Q: The target is a pyridine nucleotide-disulfide oxidoreductase from Mycobacteriaceae, possibly just one domain of it.

Target sequence: MISADDVRGLLRSDEKDAVLVVIEGRAEVIGAGKLASADYRGALEVVSRDDLVRRIGESPSEREVDEQAAQLDTAVSELGG

Starting antibody Fv: VH: QVQLVQSGAEVKKPGSSVKVSCKASGGSGSVYSMSWVRQAPGQGLEWMGWIIIIYQKPNYAQKFQGRVIITADESSNTAYMELNSLKSEDTAVYYCAKVSEPNDDDEPPPPPSGFAIWGQGTMVTVSS VL: DIVLTQTPLSLPVSLGDQASISCRSSQSLSDSKGEDRLHWYLQKPGQSPKLLIYKVSNLFSGVPDRFSGSGSGTDFTLKISRVEAEDLGVYFCSQNDDKGRRTFGAGTKLELK

Here is the predicted structure of the unmutated complex.
Amino acid sequence: MISADDVRGLLRSDEKDAVLVVIEGRAEVIGAGKLASADYRGALEVVSRDDLVRRIGESPSEREVDEQAAQLDTAVSELGG
Amino acid sequence: QVQLVQSGAEVKKPGSSVKVSCKASGGSGSVYSMSWVRQAPGQGLEWMGWIIIIYQKPNYAQKFQGRVIITADESSNTAYMELNSLKSEDTAVYYCAKVSEPNDDDEPPPPPSGFAIWGQGTMVTVSS
Amino acid sequence: DIVLTQTPLSLPVSLGDQASISCRSSQSLSDSKGEDRLHWYLQKPGQSPKLLIYKVSNLFSGVPDRFSGSGSGTDFTLKISRVEAEDLGVYFCSQNDDKGRRTFGAGTKLELK
């Protein structure tokens, strides 16, 4: 599931074009170039760092991070998780 | 509990487009995702795609890739499905659907992963 | 895509009969936690589908206990212990993957003899 630590990890990632994905029941931050690789073929792309920043900024408060994590966790659960 | 109310029936000519709306109301909070499923007359159900509403992030079934556009308006809890280049084979009832939402009164396990909530359906007829 | 094959496609019954419907998947539906995301719906004429059973064997709220589901991996079964008139209609199995993508069986029409 998606946690506040996952959201923070996405914001702070050094990966080029970082995205948050869900794969095999876990959240992971990867560079978007890995989405096509065999290792991530089954991954669900949840949000890009750029889209997250557009929504909550580069330096969001702890509350904003917590709210975003809860919303993303709910959305992933609604898809089937 | 949330209800999904869809736009009305449409009659379309081949080659045109249709856009069906699905408004969520009556729930305790925001709706974060929505799926679209269709059913041709006398036929089975066919999943078309879904959208993560809060980031406008759709995912499409391969069969519809390139012809379907799924969008949403987060502020109104409304999702849209647009199907382009219509053919007679696209004559079907189009449904929006979602899993159940948790509510404040329920501590039980999270809602099931099956579609517990369905719109009433929108008949789209494609004929010349 | 995961193909779900339902048998039979038509199931004539008398009221009070036991009914059994099979759903077979082209590959295992078990996730990493050992759960199978296989669901059953009933669609009555002119109505939207209604969820009966989720994740193989869990009855959805309001569904009578004469319905039951079983199976694992690739083979799944829906049973009705005593068919009532309100149970007539078309039954679909469905599955979802980790990306929320779904497929449906072709349906089984439960109808009076």

A: Every structure and binding outcome here comes from computation, not measurement.

Q: With each chain numbered sequentially, what does heavy-chain I54L do in the first round?

A: It comes out about level with the starting design in the prediction, so the start remains the running best. In CDR-H2, isoleucine rests against target Q71 and makes a backbone hydrogen bond to target R55. Leucine gives up that bond but lies against target R55, Q71 and L72. The wider nonpolar contact may offset the loss.

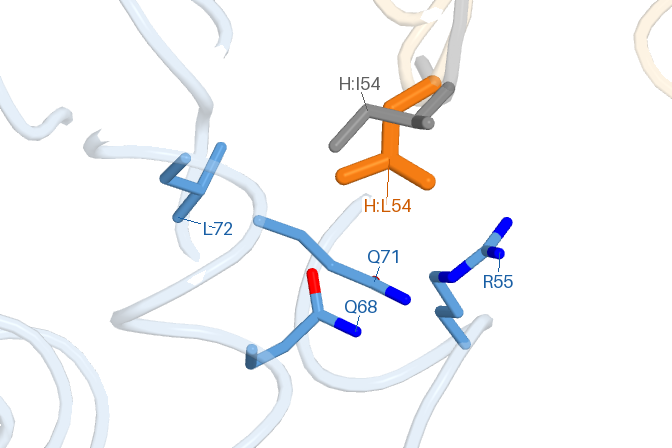
Heavy-chain I54L near target R55, Q68, Q71 and L72, with the old side chain gray, the new one orange and target residues blue. The close-ups each come from a single predicted structure, whose polar contacts are dashed; the text goes by what most predictions agree on, which may be fewer bonds.

Q: What about heavy-chain K98R, in CDR-H3?

A: Predicted binding is essentially unchanged, and lysine stays. Both side chains form a salt bridge with target E78, which suggests that either positive group can serve this helical glutamate.

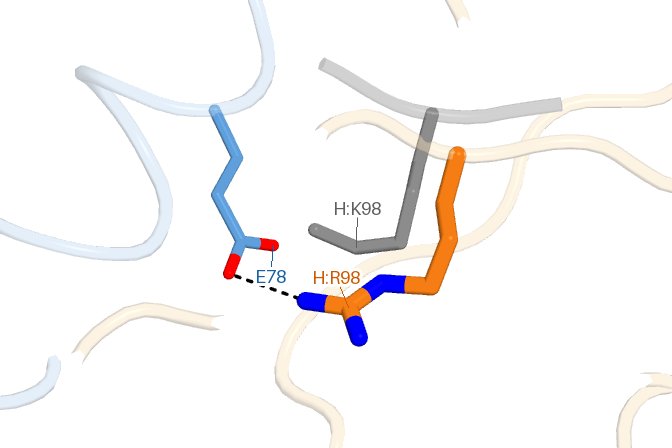
Heavy-chain K98R beside target E78.

Q: How does heavy-chain Y32H fare?

A: The model rates it about the same as the running best, and it is not kept. This CDR-H1 tyrosine lies along the target helix at Q71, T74 and A75. Histidine still covers target T74 and A75 but exchanges Q71 for E78, so a smaller ring seems able to do a comparable job.

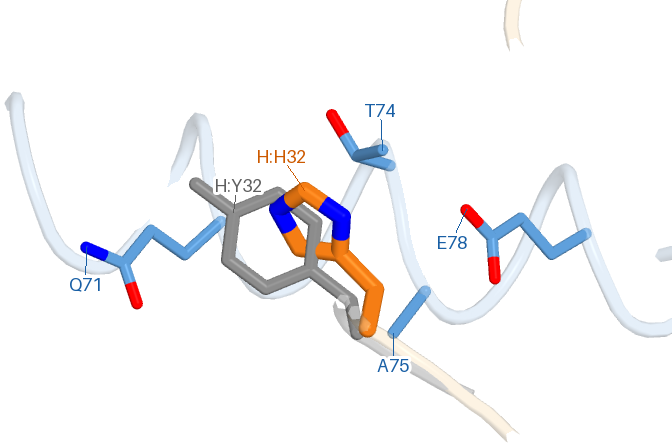
Heavy-chain Y32H with target Q71, T74, A75 and E78.

Q: And its neighbor, heavy-chain S33D?

A: That design is far less likely to bind, by the model, and is discarded. Serine hydrogen-bonds to target E78 through both its backbone and its hydroxyl. With aspartate, the antibody cannot be placed reliably on the target, so there are no new contacts to read. A plausible cause is repulsion from putting one carboxylate beside another.

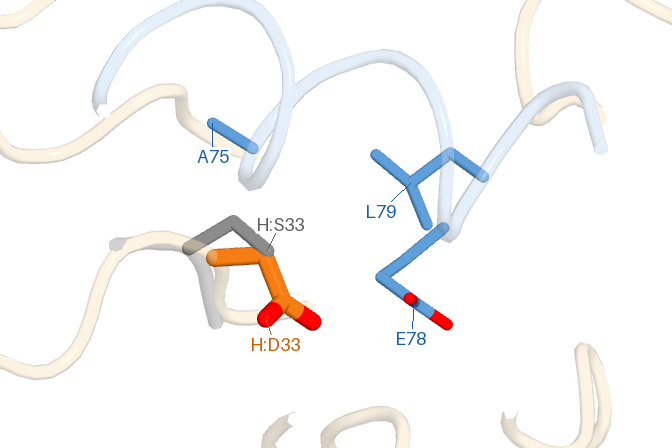
Heavy-chain S33D near target A75, E78 and L79.

Q: What happens with heavy-chain S33P?

A: It falls far behind in the prediction, and serine stays. Again the complex has no trustworthy arrangement. Proline has neither a hydroxyl nor a backbone NH, so it presumably cannot reproduce serine's hydrogen bonds to target E78. Its ring may also strain the loop.

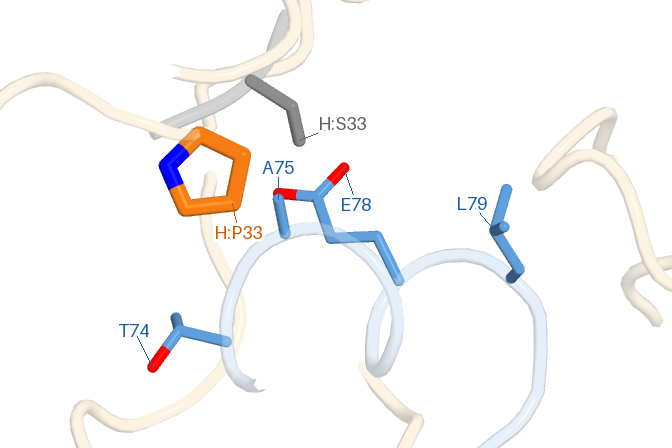
Heavy-chain S33P near target T74, A75, E78 and L79.

Q: And heavy-chain S33K?

A: This is expected to be a weaker binder than the running best, and is rejected. Lysine drops serine's bonds to target E78, instead touching target A75 and hydrogen-bonding to its backbone. The antibody shifts: heavy-chain I52 moves from target L79 to V46, and heavy-chain K98 loses its salt bridge with target E78. Even a complementary charge does not suit this spot. Taken together, the substitutions suggest a need for a small, neutral hydrogen-bond donor.

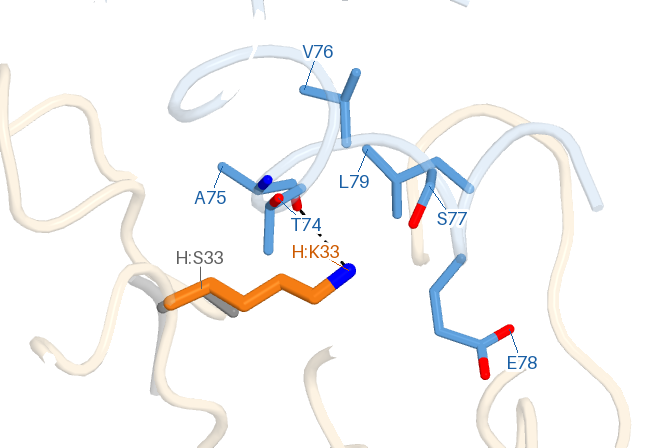
Heavy-chain S33K alongside target T74 through L79.

Q: What does light-chain N96L do?

A: It scores about even with the running best in the prediction and is set aside. In CDR-L3, asparagine only grazes target L79 and G80, whereas leucine settles against G80. Heavy-chain I52 also gains contact with target V46, but light-chain K99 loses target L44. These changes may simply cancel.

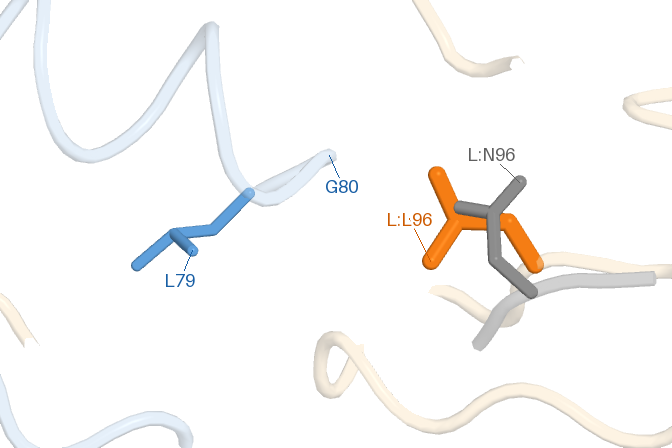
Light-chain N96L beside target L79 and G80.

Q: How about light-chain K33N?

A: The mutation is computed to be neutral, so it is not adopted. Neither lysine nor asparagine maintains contact with the target from this CDR-L1 position, which probably explains why removing the charge matters so little.

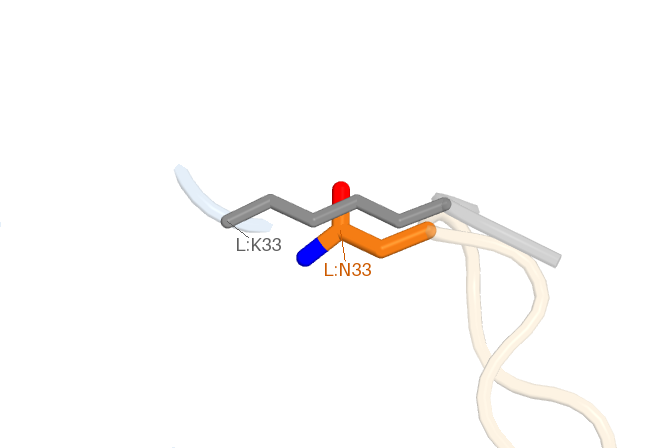
Light-chain K33N, with no target residue near enough to be drawn.

Q: What comes of light-chain R37S, in the same loop?

A: The design is about as likely to bind as before, by the model, and arginine stays. Arginine hydrogen-bonds to the backbone of target G80, in the target's tail. Serine makes no lasting contact, and light-chain K99 also lets go of target A43. Both interactions appear dispensable here.

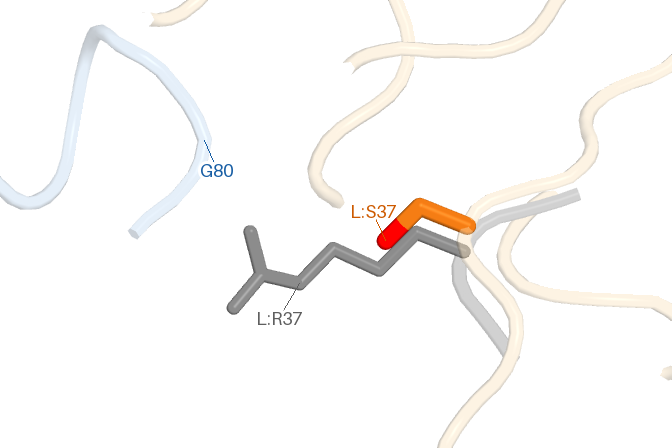
Light-chain R37S near target G80.

Q: And heavy-chain S113N?

A: The prediction shows no real difference, and the running best stands. This CDR-H3 serine just brushes target G80, and asparagine brushes target S77 and G80. Such glancing contact seems to give the larger polar group little to work with.

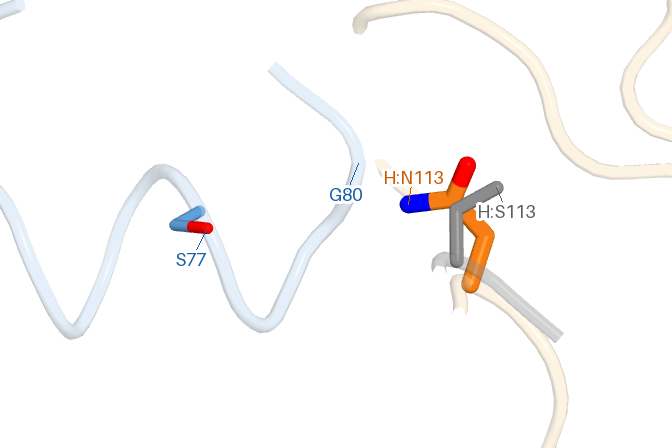
Heavy-chain S113N near target S77 and G80.

Q: What is the result of heavy-chain E101S?

A: It comes out ahead in the prediction and becomes the running best. The CDR-H3 glutamate has no persistent contact with the target, while serine sits against target E78 and hydrogen-bonds to it. The gain could come from that bond, from removing a negative charge near the target's carboxylate, or from both. This mutation cannot separate the two.

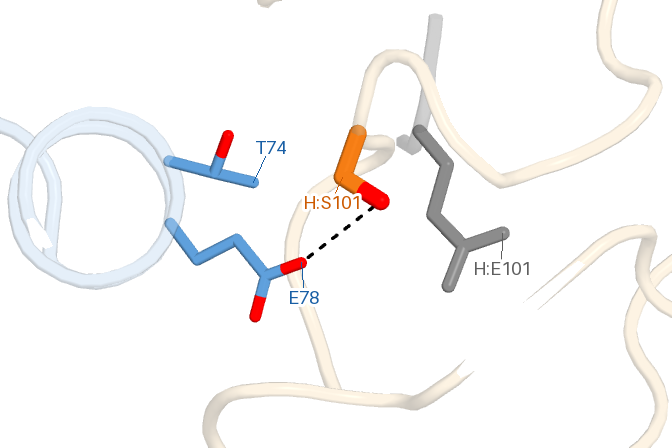
Heavy-chain E101S with target T74 and E78.

Q: With heavy-chain S101 carried forward, what does light-chain D98P do?

A: Expected binding holds roughly steady, and aspartate is retained. In CDR-L3, aspartate skims target L44, and proline makes similarly faint contact with target G42, L44 and G81. Light-chain R37 gains a hydrogen bond to the backbone of target G81, while light-chain S32 loses target E24 and light-chain K99 loses target L44. This looks like a reshuffling with no net benefit.

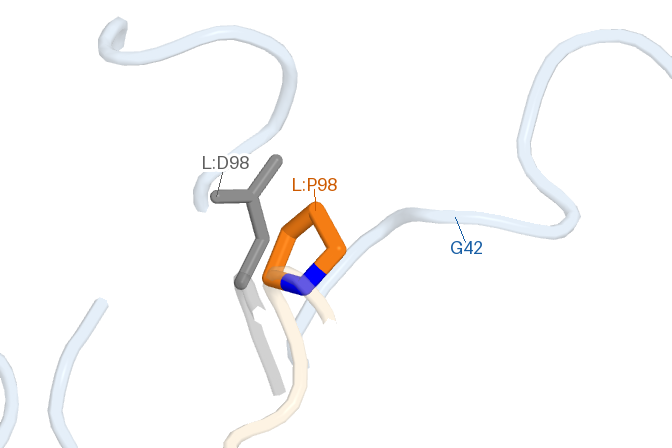
Light-chain D98P near target G42.

Q: How does heavy-chain W50M compare?

A: The model scores it below the running best, so tryptophan stays. Its broad ring in CDR-H2 touches both target L44, on a strand, and target L79, on a helix. Methionine reaches only L79. Heavy-chain Y32 picks up target E78, but heavy-chain Y55 loses target Q68 and light-chain S32 loses target E24. A thin, flexible side chain probably covers this hydrophobic patch less well.

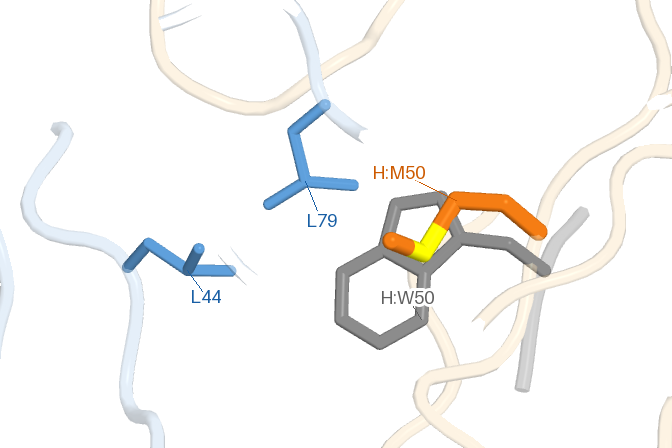
Heavy-chain W50M with target L44 and L79.

Q: What about heavy-chain I54V?

A: Valine is computed to be unfavorable and is not kept. It preserves the backbone hydrogen bond to target R55 but loses isoleucine's contact with target Q71. The contacts of heavy-chain Y55 with target Q68 and light-chain S32 with target E24 also disappear. Since leucine reaches target Q71 and is tolerated, the likely problem is that valine is too short.

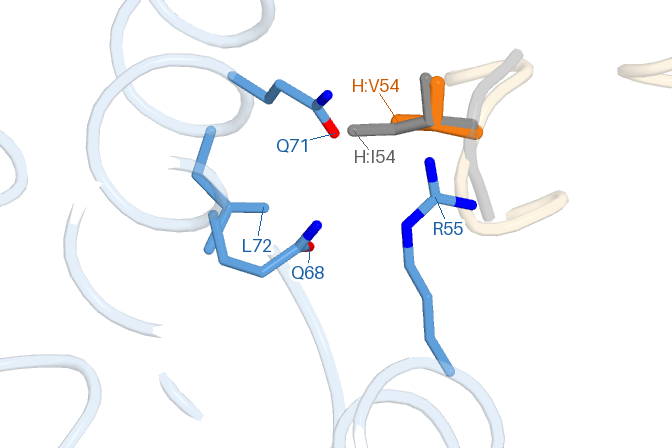
Heavy-chain I54V near target R55, Q68, Q71 and L72.

Q: And light-chain R102M?

A: It ends up roughly tied with the running best in the prediction, and arginine remains. This CDR-L3 arginine hydrogen-bonds to the backbone of target L79, whereas methionine forms no stable contact. Heavy-chain S33 trades its side-chain bond to target E78 for one to the backbone of target A75, and nestles against both residues. Light-chain S32 loses target E24. The rearrangement may compensate for the missing arginine bond.

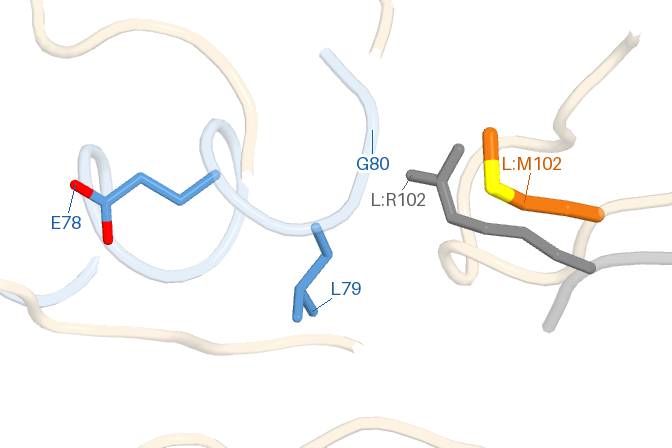
Light-chain R102M near target E78, L79 and G80.

Q: What does light-chain S32H do?

A: It is expected to be a stronger binder and takes over as the running best. In CDR-L1, serine touches target E24, and histidine extends that contact to target G25. The ring plausibly offers this target loop more surface to rest on. Heavy-chain Y55 loses target Q68 and light-chain K99 loses target L44, however, so the contacts explain the gain only in part.

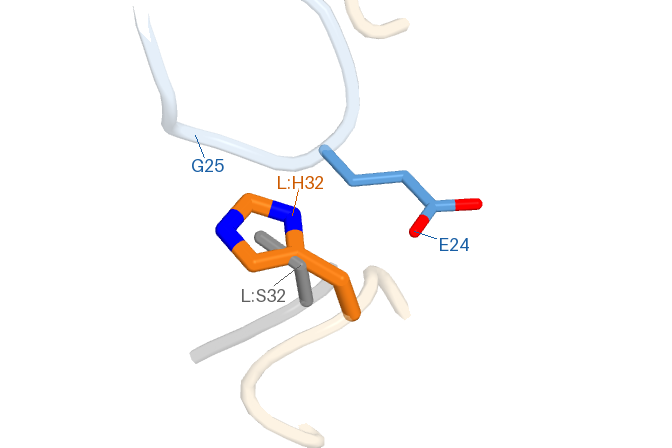
Light-chain S32H with target E24 and G25.

Q: On top of heavy-chain E101S + light-chain S32H, how does light-chain G100L fare?

A: The design is far more likely to bind, by the model, and becomes the running best. Glycine in CDR-L3 hardly reaches target L79. Leucine fits against target L44, L79, G80 and G81, apparently filling a gap beside the leucines that heavy-chain W50 already touches. Burying more of this nonpolar surface is the likeliest reason for the large gain.

Elsewhere, heavy-chain Y55 regains target Q68. Heavy-chain S33 moves against target A75 and hydrogen-bonds to its backbone, giving up the side-chain bond to target E78. Light-chain N96 loses a hydrogen bond to the backbone of target G80.

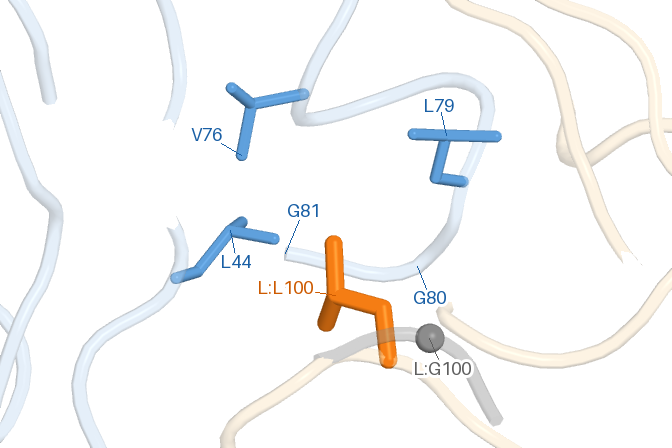
Light-chain G100L among target L44, V76, L79, G80 and G81.

Q: Which design is best overall?

A: The one carrying heavy-chain E101S + light-chain S32H + light-chain G100L. It comes out far ahead of the start in the prediction, and its interface is modelled with confidence.

Final sequence: VH: QVQLVQSGAEVKKPGSSVKVSCKASGGSGSVYSMSWVRQAPGQGLEWMGWIIIIYQKPNYAQKFQGRVIITADESSNTAYMELNSLKSEDTAVYYCAKVSSPNDDDEPPPPPSGFAIWGQGTMVTVSS VL: DIVLTQTPLSLPVSLGDQASISCRSSQSLSDHKGEDRLHWYLQKPGQSPKLLIYKVSNLFSGVPDRFSGSGSGTDFTLKISRVEAEDLGVYFCSQNDDKLRRTFGAGTKLELK

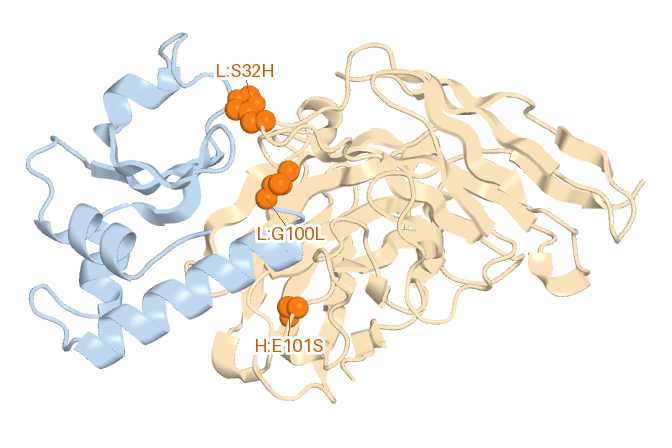
The whole final complex, with the target pale blue, the binder pale orange and the side chains that differ from the start as orange spheres.

Q: What does this target want from a binder?

A: The predictions favor bulky hydrophobic cover over target L44 and L79, supplied by heavy-chain W50 and light-chain L100, with heavy-chain I52 also touching L79. Around target E78, they favor small neutral hydrogen-bond donors at heavy-chain positions 33 and 101, with lysine or arginine at heavy-chain 98 for the salt bridge.

Along the target helix near Q71, isoleucine or leucine suits heavy-chain 54, and tyrosine or histidine suits heavy-chain 32. At the target's E24 loop, histidine is preferred to serine at light-chain 32. Heavy-chain Y55 spreads across target V47, D51, L52, R55, Q68 and L72, while heavy-chain K57 and E74 form salt bridges with target E45 and R55, respectively. These last heavy-chain positions are never varied, so their importance is inferred from contacts alone.

The predictions disfavor acidic side chains near target E78, proline or lysine at heavy-chain 33, methionine at heavy-chain 50 and valine at heavy-chain 54. They are more forgiving of losing a light-chain arginine's hydrogen bond to the target backbone than of thinning the hydrophobic cover.